Interviewer: The target is an Imm7 family immunity protein from an unclassified Bartonella.
Target sequence: MIEYQGWMTVSGHWLEECEEDFDYQAALKTIKAEFKNKFAHENVYHENNCFIKLDFFNGLLRITAIGCNNRKTNIFQNLFDFFTFTQSVAIGSYGIFSFYDDEPSGEYKYHIYKFIKGECIHDFDPLLSSFCSME
Starting antibody Fv, heavy-chain and light-chain, each numbered sequentially: VH: QVQLQQSGAELMNPGASVKISCKSTGYNFKLHAYEWVKQRPGHGLEWMGEIYHILGIANHNEKFKGKAIFTADASSNTAYMELSSLTSEDSAVYYCARRNNLGSNALDYWGQGTLVTVSA VL: DVLMTQTPLSLPVSLGDQASISCRSSQTLVNEFGFNLLEWYLQKPGQSPKLLIYKASNRLSGVPDRVSGSGSGTDFTLKISRVEAEDLGVYYCFQSLEFPKTFGGGTKLEIK

This is the structural model for those sequences.
Amino acid sequence: MIEYQGWMTVSGHWLEECEEDFDYQAALKTIKAEFKNKFAHENVYHENNCFIKLDFFNGLLRITAIGCNNRKTNIFQNLFDFFTFTQSVAIGSYGIFSFYDDEPSGEYKYHIYKFIKGECIHDFDPLLSSFCSME
Amino acid sequence: QVQLQQSGAELMNPGASVKISCKSTGYNFKLHAYEWVKQRPGHGLEWMGEIYHILGIANHNEKFKGKAIFTADASSNTAYMELSSLTSEDSAVYYCARRNNLGSNALDYWGQGTLVTVSA
Amino acid sequence: DVLMTQTPLSLPVSLGDQASISCRSSQTLVNEFGFNLLEWYLQKPGQSPKLLIYKASNRLSGVPDRVSGSGSGTDFTLKISRVEAEDLGVYYCFQSLEFPKTFGGGTKLEIK
Repeated sequence: MIEYQGWMTVSGHWLEECEEDFDYQAALKTIKAEFKNKFAHENVYHENNCFIKLDFFNGLLRITAIGCNNRKTNIFQNLFDFFTFTQSVAIGSYGIFSFYDDEPSGEYKYHIYKFIKGECIHDFDPLLSSFCSME
Repeated sequence: QVQLQQSGAELMNPGASVKISCKSTGYNFKLHAYEWVKQRPGHGLEWMGEIYHILGIANHNEKFKGKAIFTADASSNTAYMELSSLTSEDSAVYYCARRNNLGSNALDYWGQGTLVTVSA
Repeated sequence: DVLMTQTPLSLPVSLGDQASISCRSSQTLVNEFGFNLLEWYLQKPGQSPKLLIYKASNRLSGVPDRVSGSGSGTDFTLKISRVEAEDLGVYYCFQSLEFPKTFGGGTKLEIK
């Protein structure tokens, strides 16, 4: 069982000078096309214990995702790949994608991926991982 | 251009171990998964497993669990497969292939293959 | 495991013939989003396999229009409308829905 949640704000660049030169409309078109290619829907998928949505928040496109799936399905990986695709198209995009995986034995298994300044950085959540292993 | 370059042919004794490398050249090594395929002489293709390094996921065909280990080194853009306790059944060509997570989600680039020969 | 059955095992043709290769899976290959996770690969003698078709019917860029994939669920077909010398080799179907991922047994397209 994998439990996951995430959000990403789509931004052309973290530097204002580079953001001004970014073709945000072309990026929106590309990102929306990939959403349809991955989820077979225009801007929201809400089936199979999976929710992912594109909407505008404060003038910028935002990805919102939450779900819980069996490890044998590719739905979880498809959501993560959409976040990485989006950052690859709009390098200034930033957000968090986190998941809990109950199958590995022993240790706390709450993972956090931070998207910032063109990087995707993995860490273990020291707060939630400790909680999830108790009881 | 995405290219996958595998390490050269290996002649091995029974019981030994071998580590096959698969070096990618091109952008975005971290964003893709790498899959391993076995082909014995005169036989078809057999999926061995995969590694999706950025998510820390490796999936094995149960047949190869304990036989093959998949790892990756993102700093060198290289995926690895280690085969242990070699027998004559392990004599084959081994391919690595990229699963394009940002496009087709299929094996769009393949290495040239690595021949492993285990002496009888 | 998902069993992938290809027919025929060998398909002798003359250049310019139409060729049709069948692939059947032991269970549906439709994923949660409604896509068929079925791929076709061609392996020429002495070469690595090359991707032709993904999601049952999508041609990879650079694959000629005479190569097409169709089918859904458990029954899939690869067609070549006019066989050329570059089409010769062994064709494999491949399911990527369920672990372990599995290939069909292969179909050798060869000259009569």
Structures and binding outcomes alike are computed estimates here, and only experiments could confirm them. How does the first step, heavy-chain Ile54Leu + Ile57Phe with light-chain Leu37Val, look for predicted binding?

Designer: Promising: predicted binding improves, so all three edits carry forward into the reference. In CDR-H2, Ile54 packs against the target's Phe80, Tyr113 and Cys120, and its backbone hydrogen-bonds to Tyr113; Leu54 keeps all of that. Ile57 only grazes Phe76 and Gln77, whereas Phe57 packs against Ile2, Phe76 and Phe99. In CDR-L1, Leu37 has a marginal contact with Asn74, which Val37 gives up. The larger aromatic side chain at 57 probably helps by covering more of the greasy surface, though the step doesn't separate the three edits.

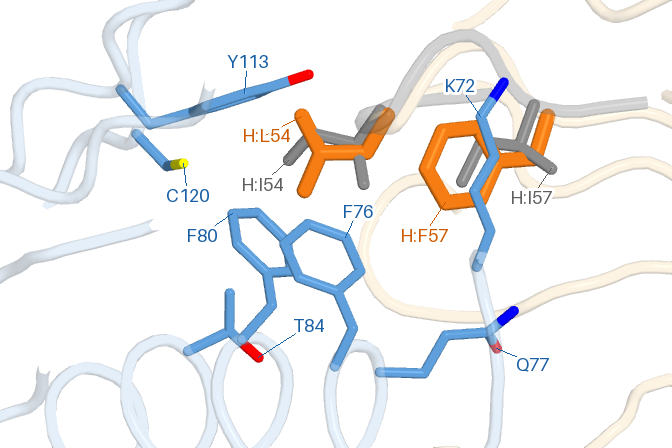
Heavy-chain Ile54Leu and Ile57Phe near target residues Phe76, Phe80, Tyr113 and Cys120, with the old side chains gray, the new ones orange and the target's residues blue. In every panel, a dashed line is a polar contact in that particular model; the text counts only contacts that most of the models share.

Interviewer: Next, heavy-chain Tyr52Ile + Leu54Tyr with light-chain Phe35Leu. If these were the only differences from the reference, would predicted binding remain the same?

Designer: No, it would decrease, and by a lot; the reference stays as it was. Before the edits, Tyr52 in CDR-H2 packs against the target's Gln77 and Phe80 and hydrogen-bonds to Asp81. Leu54 sits against Phe80, Tyr113 and Cys120, while light-chain Phe35, in CDR-L1, covers Asn37 and Ala40. With the edits, the model finds no binding arrangement it can trust, so there are no new contacts to compare. One likely cost is that isoleucine's side chain cannot hydrogen-bond to Asp81, but the blame can't be divided among the three.

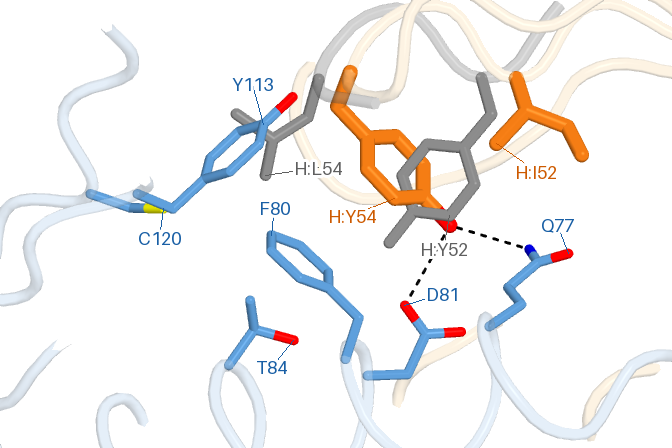
Heavy-chain Tyr52Ile and Leu54Tyr near target residues Gln77, Phe80, Asp81, Tyr113 and Cys120.

Interviewer: Would heavy-chain Tyr52Gly + Arg99Tyr + Gly103Asp make the binder better?

Designer: Probably not; it looks much worse in the predictions, and the reference is kept. Tyr52 again starts with its packing on Gln77 and Phe80 and its hydrogen bond to Asp81. In CDR-H3, Arg99 hydrogen-bonds to the target's Gln77, and Gly103 just brushes Asn37. The edited trio yields no dependable predicted pose. Glycine has no side chain to replace what tyrosine does at 52, which may be part of the loss; the shares of Tyr99 and Asp103 remain unknown.

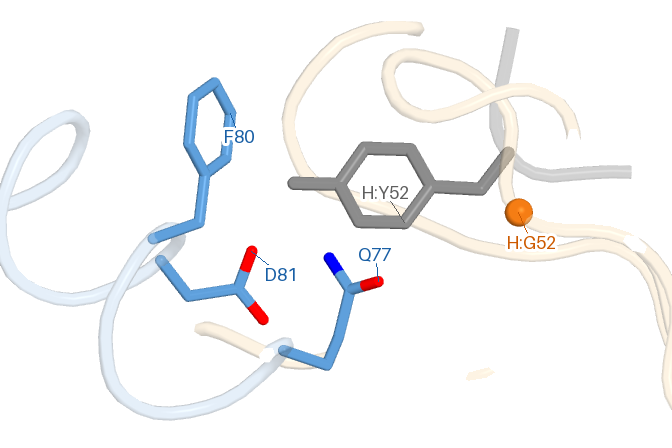
Heavy-chain Tyr52Gly near target residues Gln77, Phe80 and Asp81.

Interviewer: Does the variant with heavy-chain Leu54Phe and light-chain Phe35Met bind the target less well than the reference?

Designer: Yes, less well by prediction, so neither edit is kept. Yet the edited positions hold on to their partners. Phe54 still packs against Phe80, Tyr113 and Cys120, adds His122, and keeps the backbone hydrogen bond to Tyr113. Light-chain Met35 stays on Asn37 and Ala40 and adds Lys38. The losses lie elsewhere on the heavy-chain: Leu31 leaves Thr84, Phe57 leaves Phe99, and the backbone of Asn101 no longer hydrogen-bonds to Lys38. Perhaps the bulkier ring at 54 unsettles its surroundings, but the contacts don't prove it.

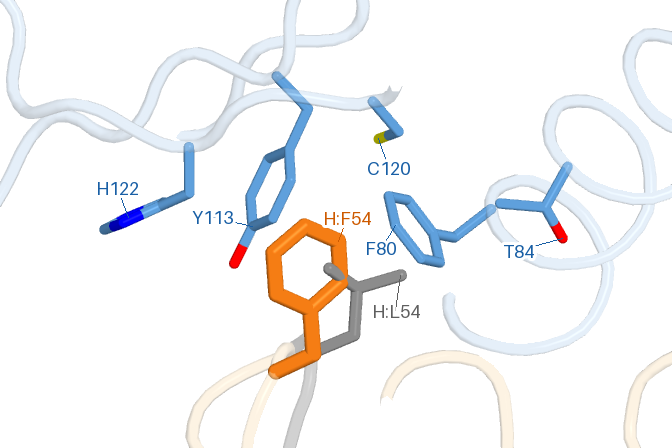
Heavy-chain Leu54Phe near target residues Phe80, Tyr113, Cys120 and His122.

Interviewer: How does heavy-chain Tyr52Lys with light-chain Phe35Thr alter the way the binder recognises the target?

Designer: Predicted recognition worsens sharply, and the reference is unchanged. Lys52 forms a salt bridge with the target's Asp81 and still packs against Phe80, but the contact with Gln77 goes. On the light-chain, Thr35 has no steady contact where Phe35 covered Asn37 and Ala40. Nearby light-chain Glu32 picks up Asn48 and Thr73, while the heavy-chain loses Lys30's hydrogen bond to the backbone of Cys120, Leu54's packing on Tyr113 and Arg99's hydrogen bond to Gln77. It seems that a salt bridge alone doesn't make up for lost aromatic surface.

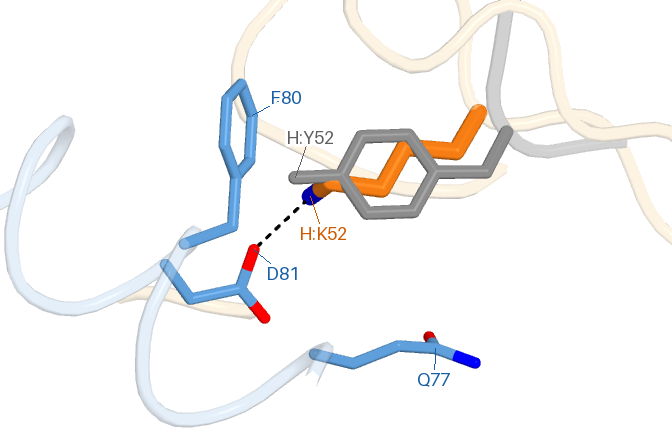
Heavy-chain Tyr52Lys near target residues Gln77, Phe80 and Asp81.

Interviewer: Quick q: does heavy-chain Leu102Phe with light-chain Glu32Pro make the binder bind the target better?

Designer: Yes, predicted binding goes up, and both edits join the reference. At the tip of CDR-H3, Phe102 packs against the same two target residues as Leu102 did, Thr84 and Phe85. In CDR-L1, Pro32 stays on Ile75, just as Glu32 does in the reference. Next door, the backbone of heavy-chain Gly103 gains hydrogen bonds to Glu34 and Asn37, while Arg99 loses its bond to Gln77. Phenylalanine plausibly offers a broader surface to Phe85, but the two edits came together and neither can claim the gain.

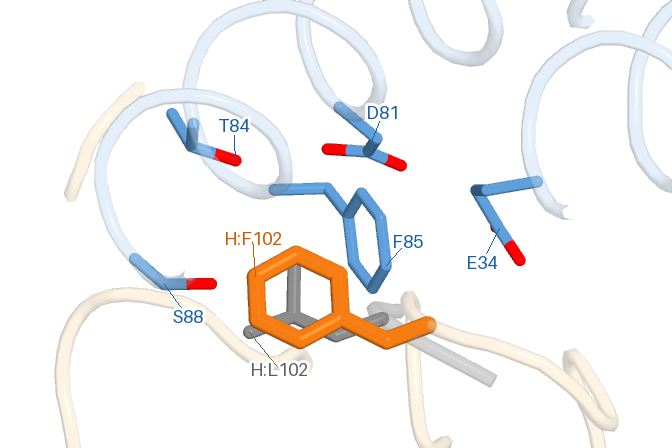
Heavy-chain Leu102Phe near target residues Glu34, Thr84 and Phe85.

Interviewer: How does heavy-chain Lys30Trp + Asn59Val with light-chain Phe35Asn look for predicted binding?

Designer: Poor; predicted binding deteriorates badly, and the reference stands. Lys30, in CDR-H1, hydrogen-bonds to the backbone of Cys120, and Asn59, in CDR-H2, to Arg71. Trp30 and Val59 make no steady contact with the target at all. Light-chain Asn35 merely skims Asn37 and no longer reaches Ala40. Arg99 recovers its hydrogen bond to Gln77, which is evidently not enough. Valine's side chain cannot hydrogen-bond, a probable cost at 59, though all three positions lose something.

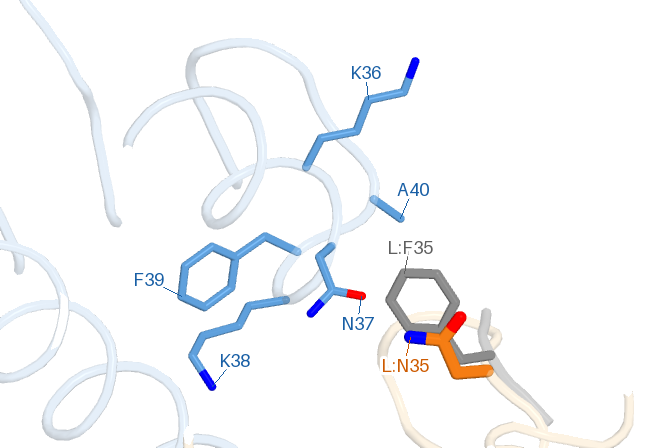
Light-chain Phe35Asn near target residues Asn37 and Ala40.

Interviewer: If heavy-chain Leu54Ala and light-chain Phe99Gln were the only differences from the reference, would predicted binding remain the same?

Designer: No, it would decrease, so the reference keeps Leu54 and Phe99. Ala54 retains the backbone hydrogen bond to Tyr113 but loses the packing on Phe80, Tyr113 and Cys120. In CDR-L3, Phe99 lies against the target's Lys72, and Gln99 finds no steady partner. Neighbouring heavy-chain Leu55 also drops Tyr113. Alanine is probably too small to fill leucine's place, although the light-chain edit may share the blame.

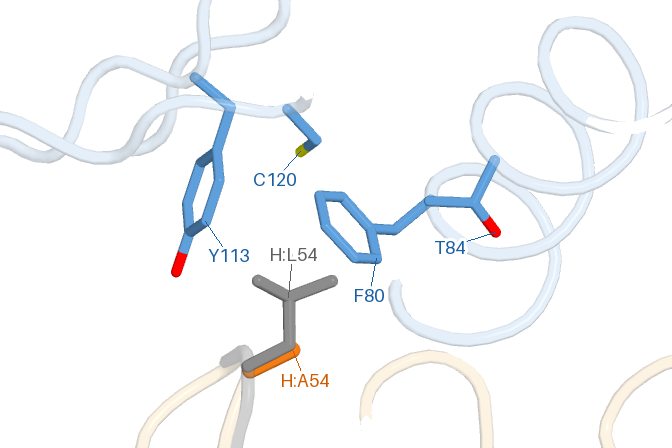
Heavy-chain Leu54Ala near target residues Phe80, Tyr113 and Cys120.

Interviewer: Would heavy-chain Ala33Thr + Gly56Phe make the binder better?

Designer: Probably, yes: predicted binding improves, and both edits enter the reference. Ala33, in CDR-H1, and Gly56, in CDR-H2, start with no steady target contact. Thr33 comes just within reach of Gln77. Phe56 does more, packing against His111 and His122. An aromatic side chain beside two histidines is a likely source of the gain, but the step doesn't test it apart from Thr33.

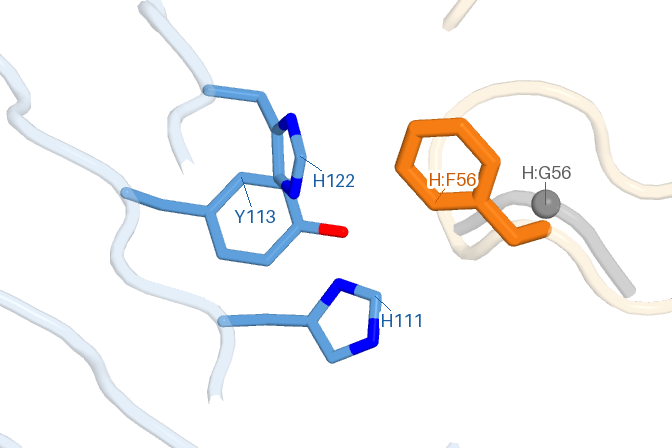
Heavy-chain Gly56Phe near target residues His111, Tyr113 and His122.

Interviewer: Does the heavy-chain Leu31Gly + Leu54Tyr variant bind the target less well than the reference?

Designer: Yes, far less well by prediction, and it is set aside. Leu31, in CDR-H1, packs against Thr84; Gly31 touches nothing steadily. Tyr54 keeps Phe80, Cys120 and the backbone hydrogen bond to Tyr113, but it packs on Thr84 in place of Tyr113. Three other heavy-chain contacts vanish: Lys30 to the backbone of Cys120, Phe56 to His111, and Asn59 to Arg71. Losing the whole leucine side chain at 31 likely hurts, but its share can't be told from that of Tyr54.

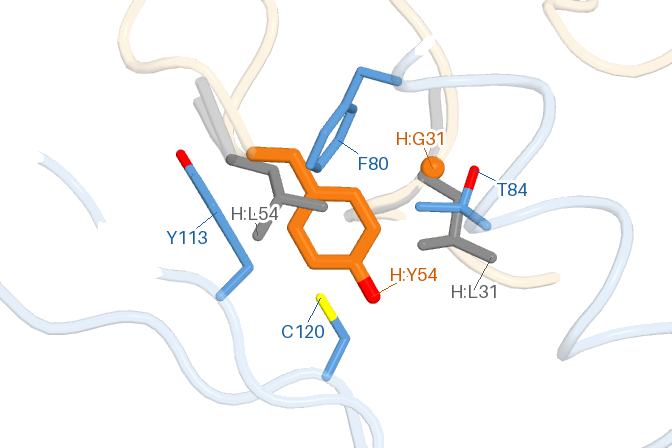
Heavy-chain Leu31Gly and Leu54Tyr near target residues Phe80, Thr84, Tyr113 and Cys120.

Interviewer: How does heavy-chain Tyr52Arg + Leu54Tyr alter the way the binder recognises the target?

Designer: Predicted recognition worsens, and the reference holds. Arg52 forms a salt bridge with Asp81 and hydrogen-bonds to Gln77, but gives up Tyr52's packing on Gln77, Phe80 and Asp81. Tyr54 this time keeps every contact Leu54 had. Phe102 gains Asp81, while Lys30 and Asn59 lose their hydrogen bonds to the backbone of Cys120 and to Arg71. As with lysine at 52, gaining a charge pair appears not to offset the missing aromatic packing.

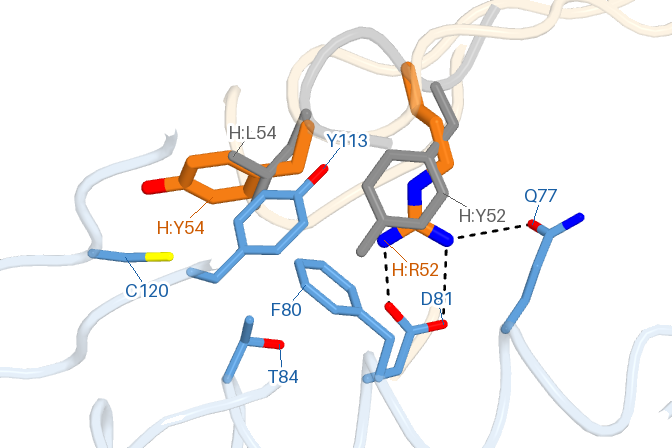
Heavy-chain Tyr52Arg and Leu54Tyr near target residues Gln77, Phe80, Asp81, Tyr113 and Cys120.

Interviewer: Quick q: does heavy-chain Thr33Ile + Leu55His + Asn59Phe make the binder bind the target better?

Designer: No, it is predicted to bind much worse, so none of the three is adopted. Leu55 packs against a greasy group on the target, Phe76, Phe80, Phe99 and Tyr113; His55 has no steady contact. Phe59 loses Asn59's hydrogen bond to Arg71, and Ile33 swaps a faint touch on Gln77 for one on Asp81. Leu31 gains Ser88 and light-chain Pro32 gains Asn48 and a backbone hydrogen bond to Tyr45, but Lys30, Tyr52 and Phe102 each lose a contact. Histidine is more polar than leucine, a plausible handicap in that setting.

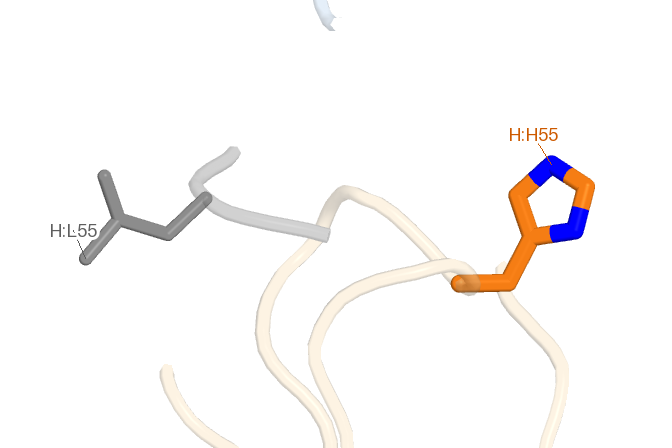
Heavy-chain Leu55His, with the old binder laid onto the new pose and no target residue close enough to be drawn.

Interviewer: How does heavy-chain Leu31Thr + Leu55Phe + Phe57Gln look for predicted binding?

Designer: Poor; predicted binding falls steeply, and the reference is retained. Thr31 has only a glancing contact with Thr84. Phe55 keeps Phe76, Phe80 and Phe99 but loses Tyr113. Gln57 lightly meets Arg71 and Gln77, where Phe57 packed firmly on Ile2, Arg71 and Phe76. Lys30, Tyr52 and Leu54 also each lose a contact. Polar glutamine is probably a poor stand-in for phenylalanine beside Ile2 and Phe76, but the other two edits may add to the damage.

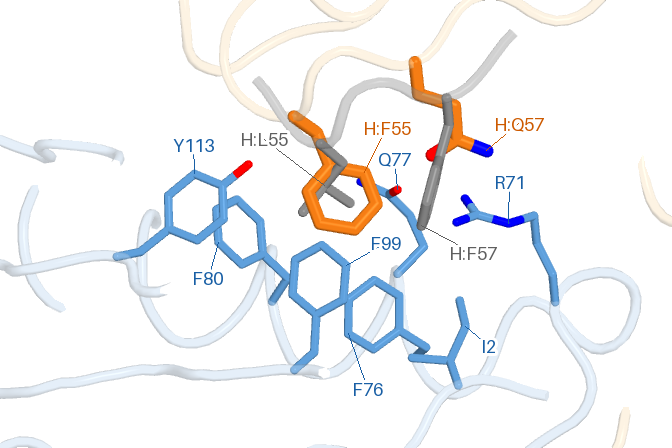
Heavy-chain Leu55Phe and Phe57Gln near target residues Ile2, Arg71, Phe76, Phe99 and Tyr113.

Interviewer: If heavy-chain Asn101Phe + Phe102Gln were the only difference from the reference, would predicted binding remain the same?

Designer: No, it would decrease greatly, and the reference doesn't move. Phe101 keeps its backbone hydrogen bond to Lys38 and its packing on Asp81, and even adds Gln77. Gln102 holds Phe85 but loses Thr84. Lys30's bond to the backbone of Cys120, Tyr52's packing on Phe80 and one of Gly103's backbone bonds, to Glu34, disappear too. Replacing an aromatic side chain with a polar one at 102 may be costly, yet the listed contacts don't fully explain so large a drop.

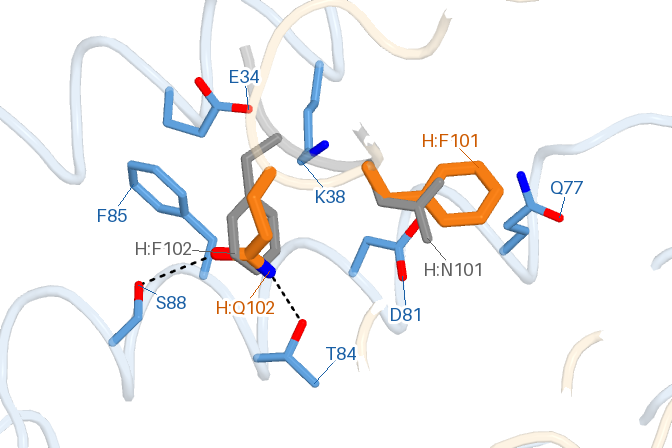
Heavy-chain Asn101Phe and Phe102Gln near target residues Lys38, Gln77, Asp81, Thr84 and Phe85.

Interviewer: Would heavy-chain Asn101Arg + Gly103Ala with light-chain Phe33Lys make the binder better?

Designer: Probably not; it looks far worse in the predictions, and the reference survives intact. Light-chain Phe33, in CDR-L1, packs against Phe39, Tyr45, Ile75 and Asn78. Asn101 packs on Asp81 and hydrogen-bonds through its backbone to Lys38, while Gly103's backbone bonds to Glu34 and Asn37. No trustworthy pose emerges with the edits, so the new contacts are unknown. Putting a charged lysine among Phe39, Tyr45 and Ile75 is a likely problem, but not an isolated one.

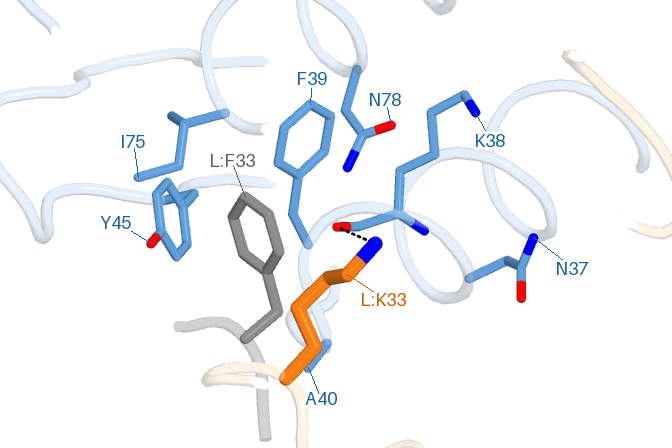
Light-chain Phe33Lys near target residues Phe39, Tyr45, Ile75 and Asn78.

Interviewer: Does the heavy-chain Tyr52Phe + Phe102Tyr variant bind the target less well than the reference?

Designer: Yes, less well by prediction, so both residues stay as they are in the reference. Phe52 still packs on Gln77 and Phe80 but loses Asp81 altogether, including the hydrogen bond. Tyr102 hydrogen-bonds to Thr84 and packs on Asp81 and Phe85. Thr33 gains a hydrogen bond to Gln77, while Lys30 loses the backbone of Cys120 and Phe56 loses His111. Phenylalanine lacks tyrosine's hydroxyl, which probably matters at 52, though Tyr102 could contribute.

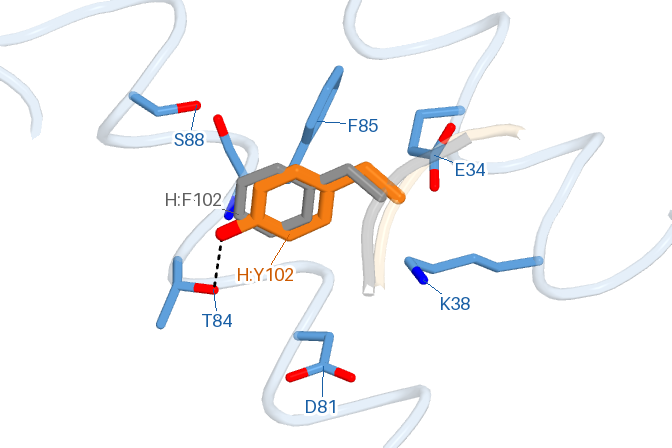
Heavy-chain Phe102Tyr near target residues Asp81, Thr84 and Phe85.

Interviewer: How does heavy-chain Tyr52Asp + Phe57Tyr alter the way the binder recognises the target?

Designer: Predicted recognition worsens, and neither edit is carried forward. Asp52 hydrogen-bonds to Gln77 but loses Phe80 and Asp81. Tyr57 keeps Arg71 and gives up Ile2 and Phe76. Leu55 gains a backbone hydrogen bond to Arg71 and loses Phe99, while Asn59 loses its bond to Arg71. An acidic side chain near the target's own Asp81 is probably unwelcome because like charges repel, but the step can't separate that from the change at 57.

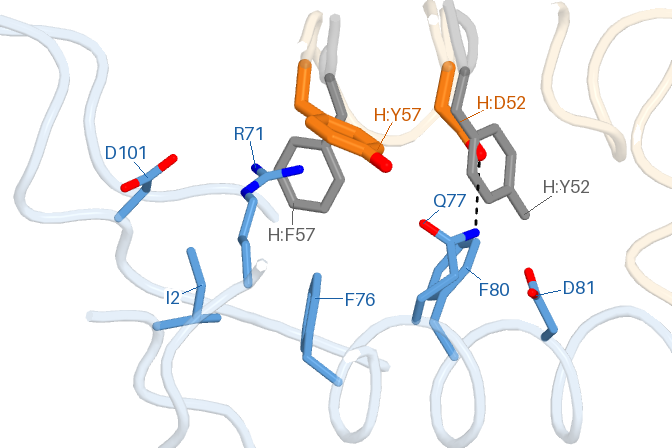
Heavy-chain Tyr52Asp and Phe57Tyr near target residues Ile2, Arg71, Phe76, Gln77, Phe80 and Asp81.

Interviewer: Which design is the overall best, then?

Designer: The one that took in heavy-chain Ala33Thr + Gly56Phe, on top of Ile54Leu, Ile57Phe and Leu102Phe, with light-chain Leu37Val and Glu32Pro. Its predicted binding is far better than the start's, and its modelled interface is confident.
Final sequences, heavy-chain and light-chain: VH: QVQLQQSGAELMNPGASVKISCKSTGYNFKLHTYEWVKQRPGHGLEWMGEIYHLLFFANHNEKFKGKAIFTADASSNTAYMELSSLTSEDSAVYYCARRNNFGSNALDYWGQGTLVTVSA VL: DVLMTQTPLSLPVSLGDQASISCRSSQTLVNPFGFNVLEWYLQKPGQSPKLLIYKASNRLSGVPDRVSGSGSGTDFTLKISRVEAEDLGVYYCFQSLEFPKTFGGGTKLEIK

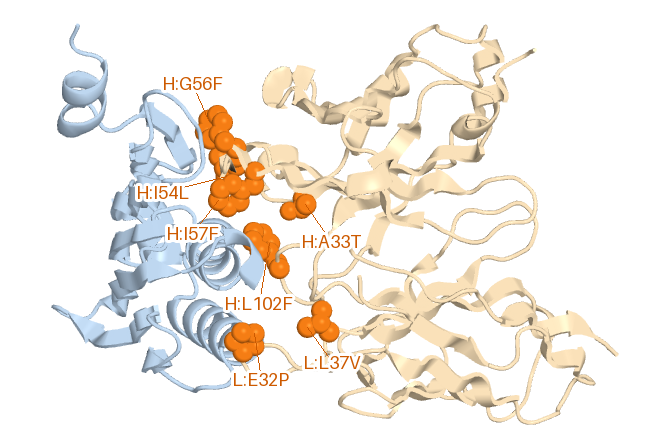
The whole final complex, with the target pale blue, the binder pale orange and the side chains that differ from the start shown as orange spheres.

Interviewer: What does this target want from a binder?

Designer: The predictions favor a greasy, largely aromatic heavy-chain surface with a few well-placed polar contacts. In CDR-H2, they favor leucine at 54 and 55 and phenylalanine at 56 and 57, facing Ile2, Phe76, Phe80, Phe99, Tyr113 and the two histidines. Position 52 wants tyrosine, which both packs and hydrogen-bonds to Asp81; every replacement tried there sits in a losing step, including those that keep only the packing or only a bond to Asp81.

Around that core, leucine at 31 and phenylalanine at 102 suit Thr84 and Phe85, while Lys30 and Asn59 supply hydrogen bonds to the backbone of Cys120 and to Arg71. In CDR-H3, Asn101 and Gly103 are best left alone. On the light-chain, Phe33 and Phe35 look worth keeping, the latter because leucine, methionine, threonine and asparagine all appear in losing steps.

What to avoid is polar or shrunken side chains in the greasy patch, an acid facing Asp81, and trading aromatic packing for a salt bridge. Size alone is no cure either: phenylalanine or tyrosine at 54 never appears in a winning step. Since every step combines edits, these are leanings for each position, not proofs.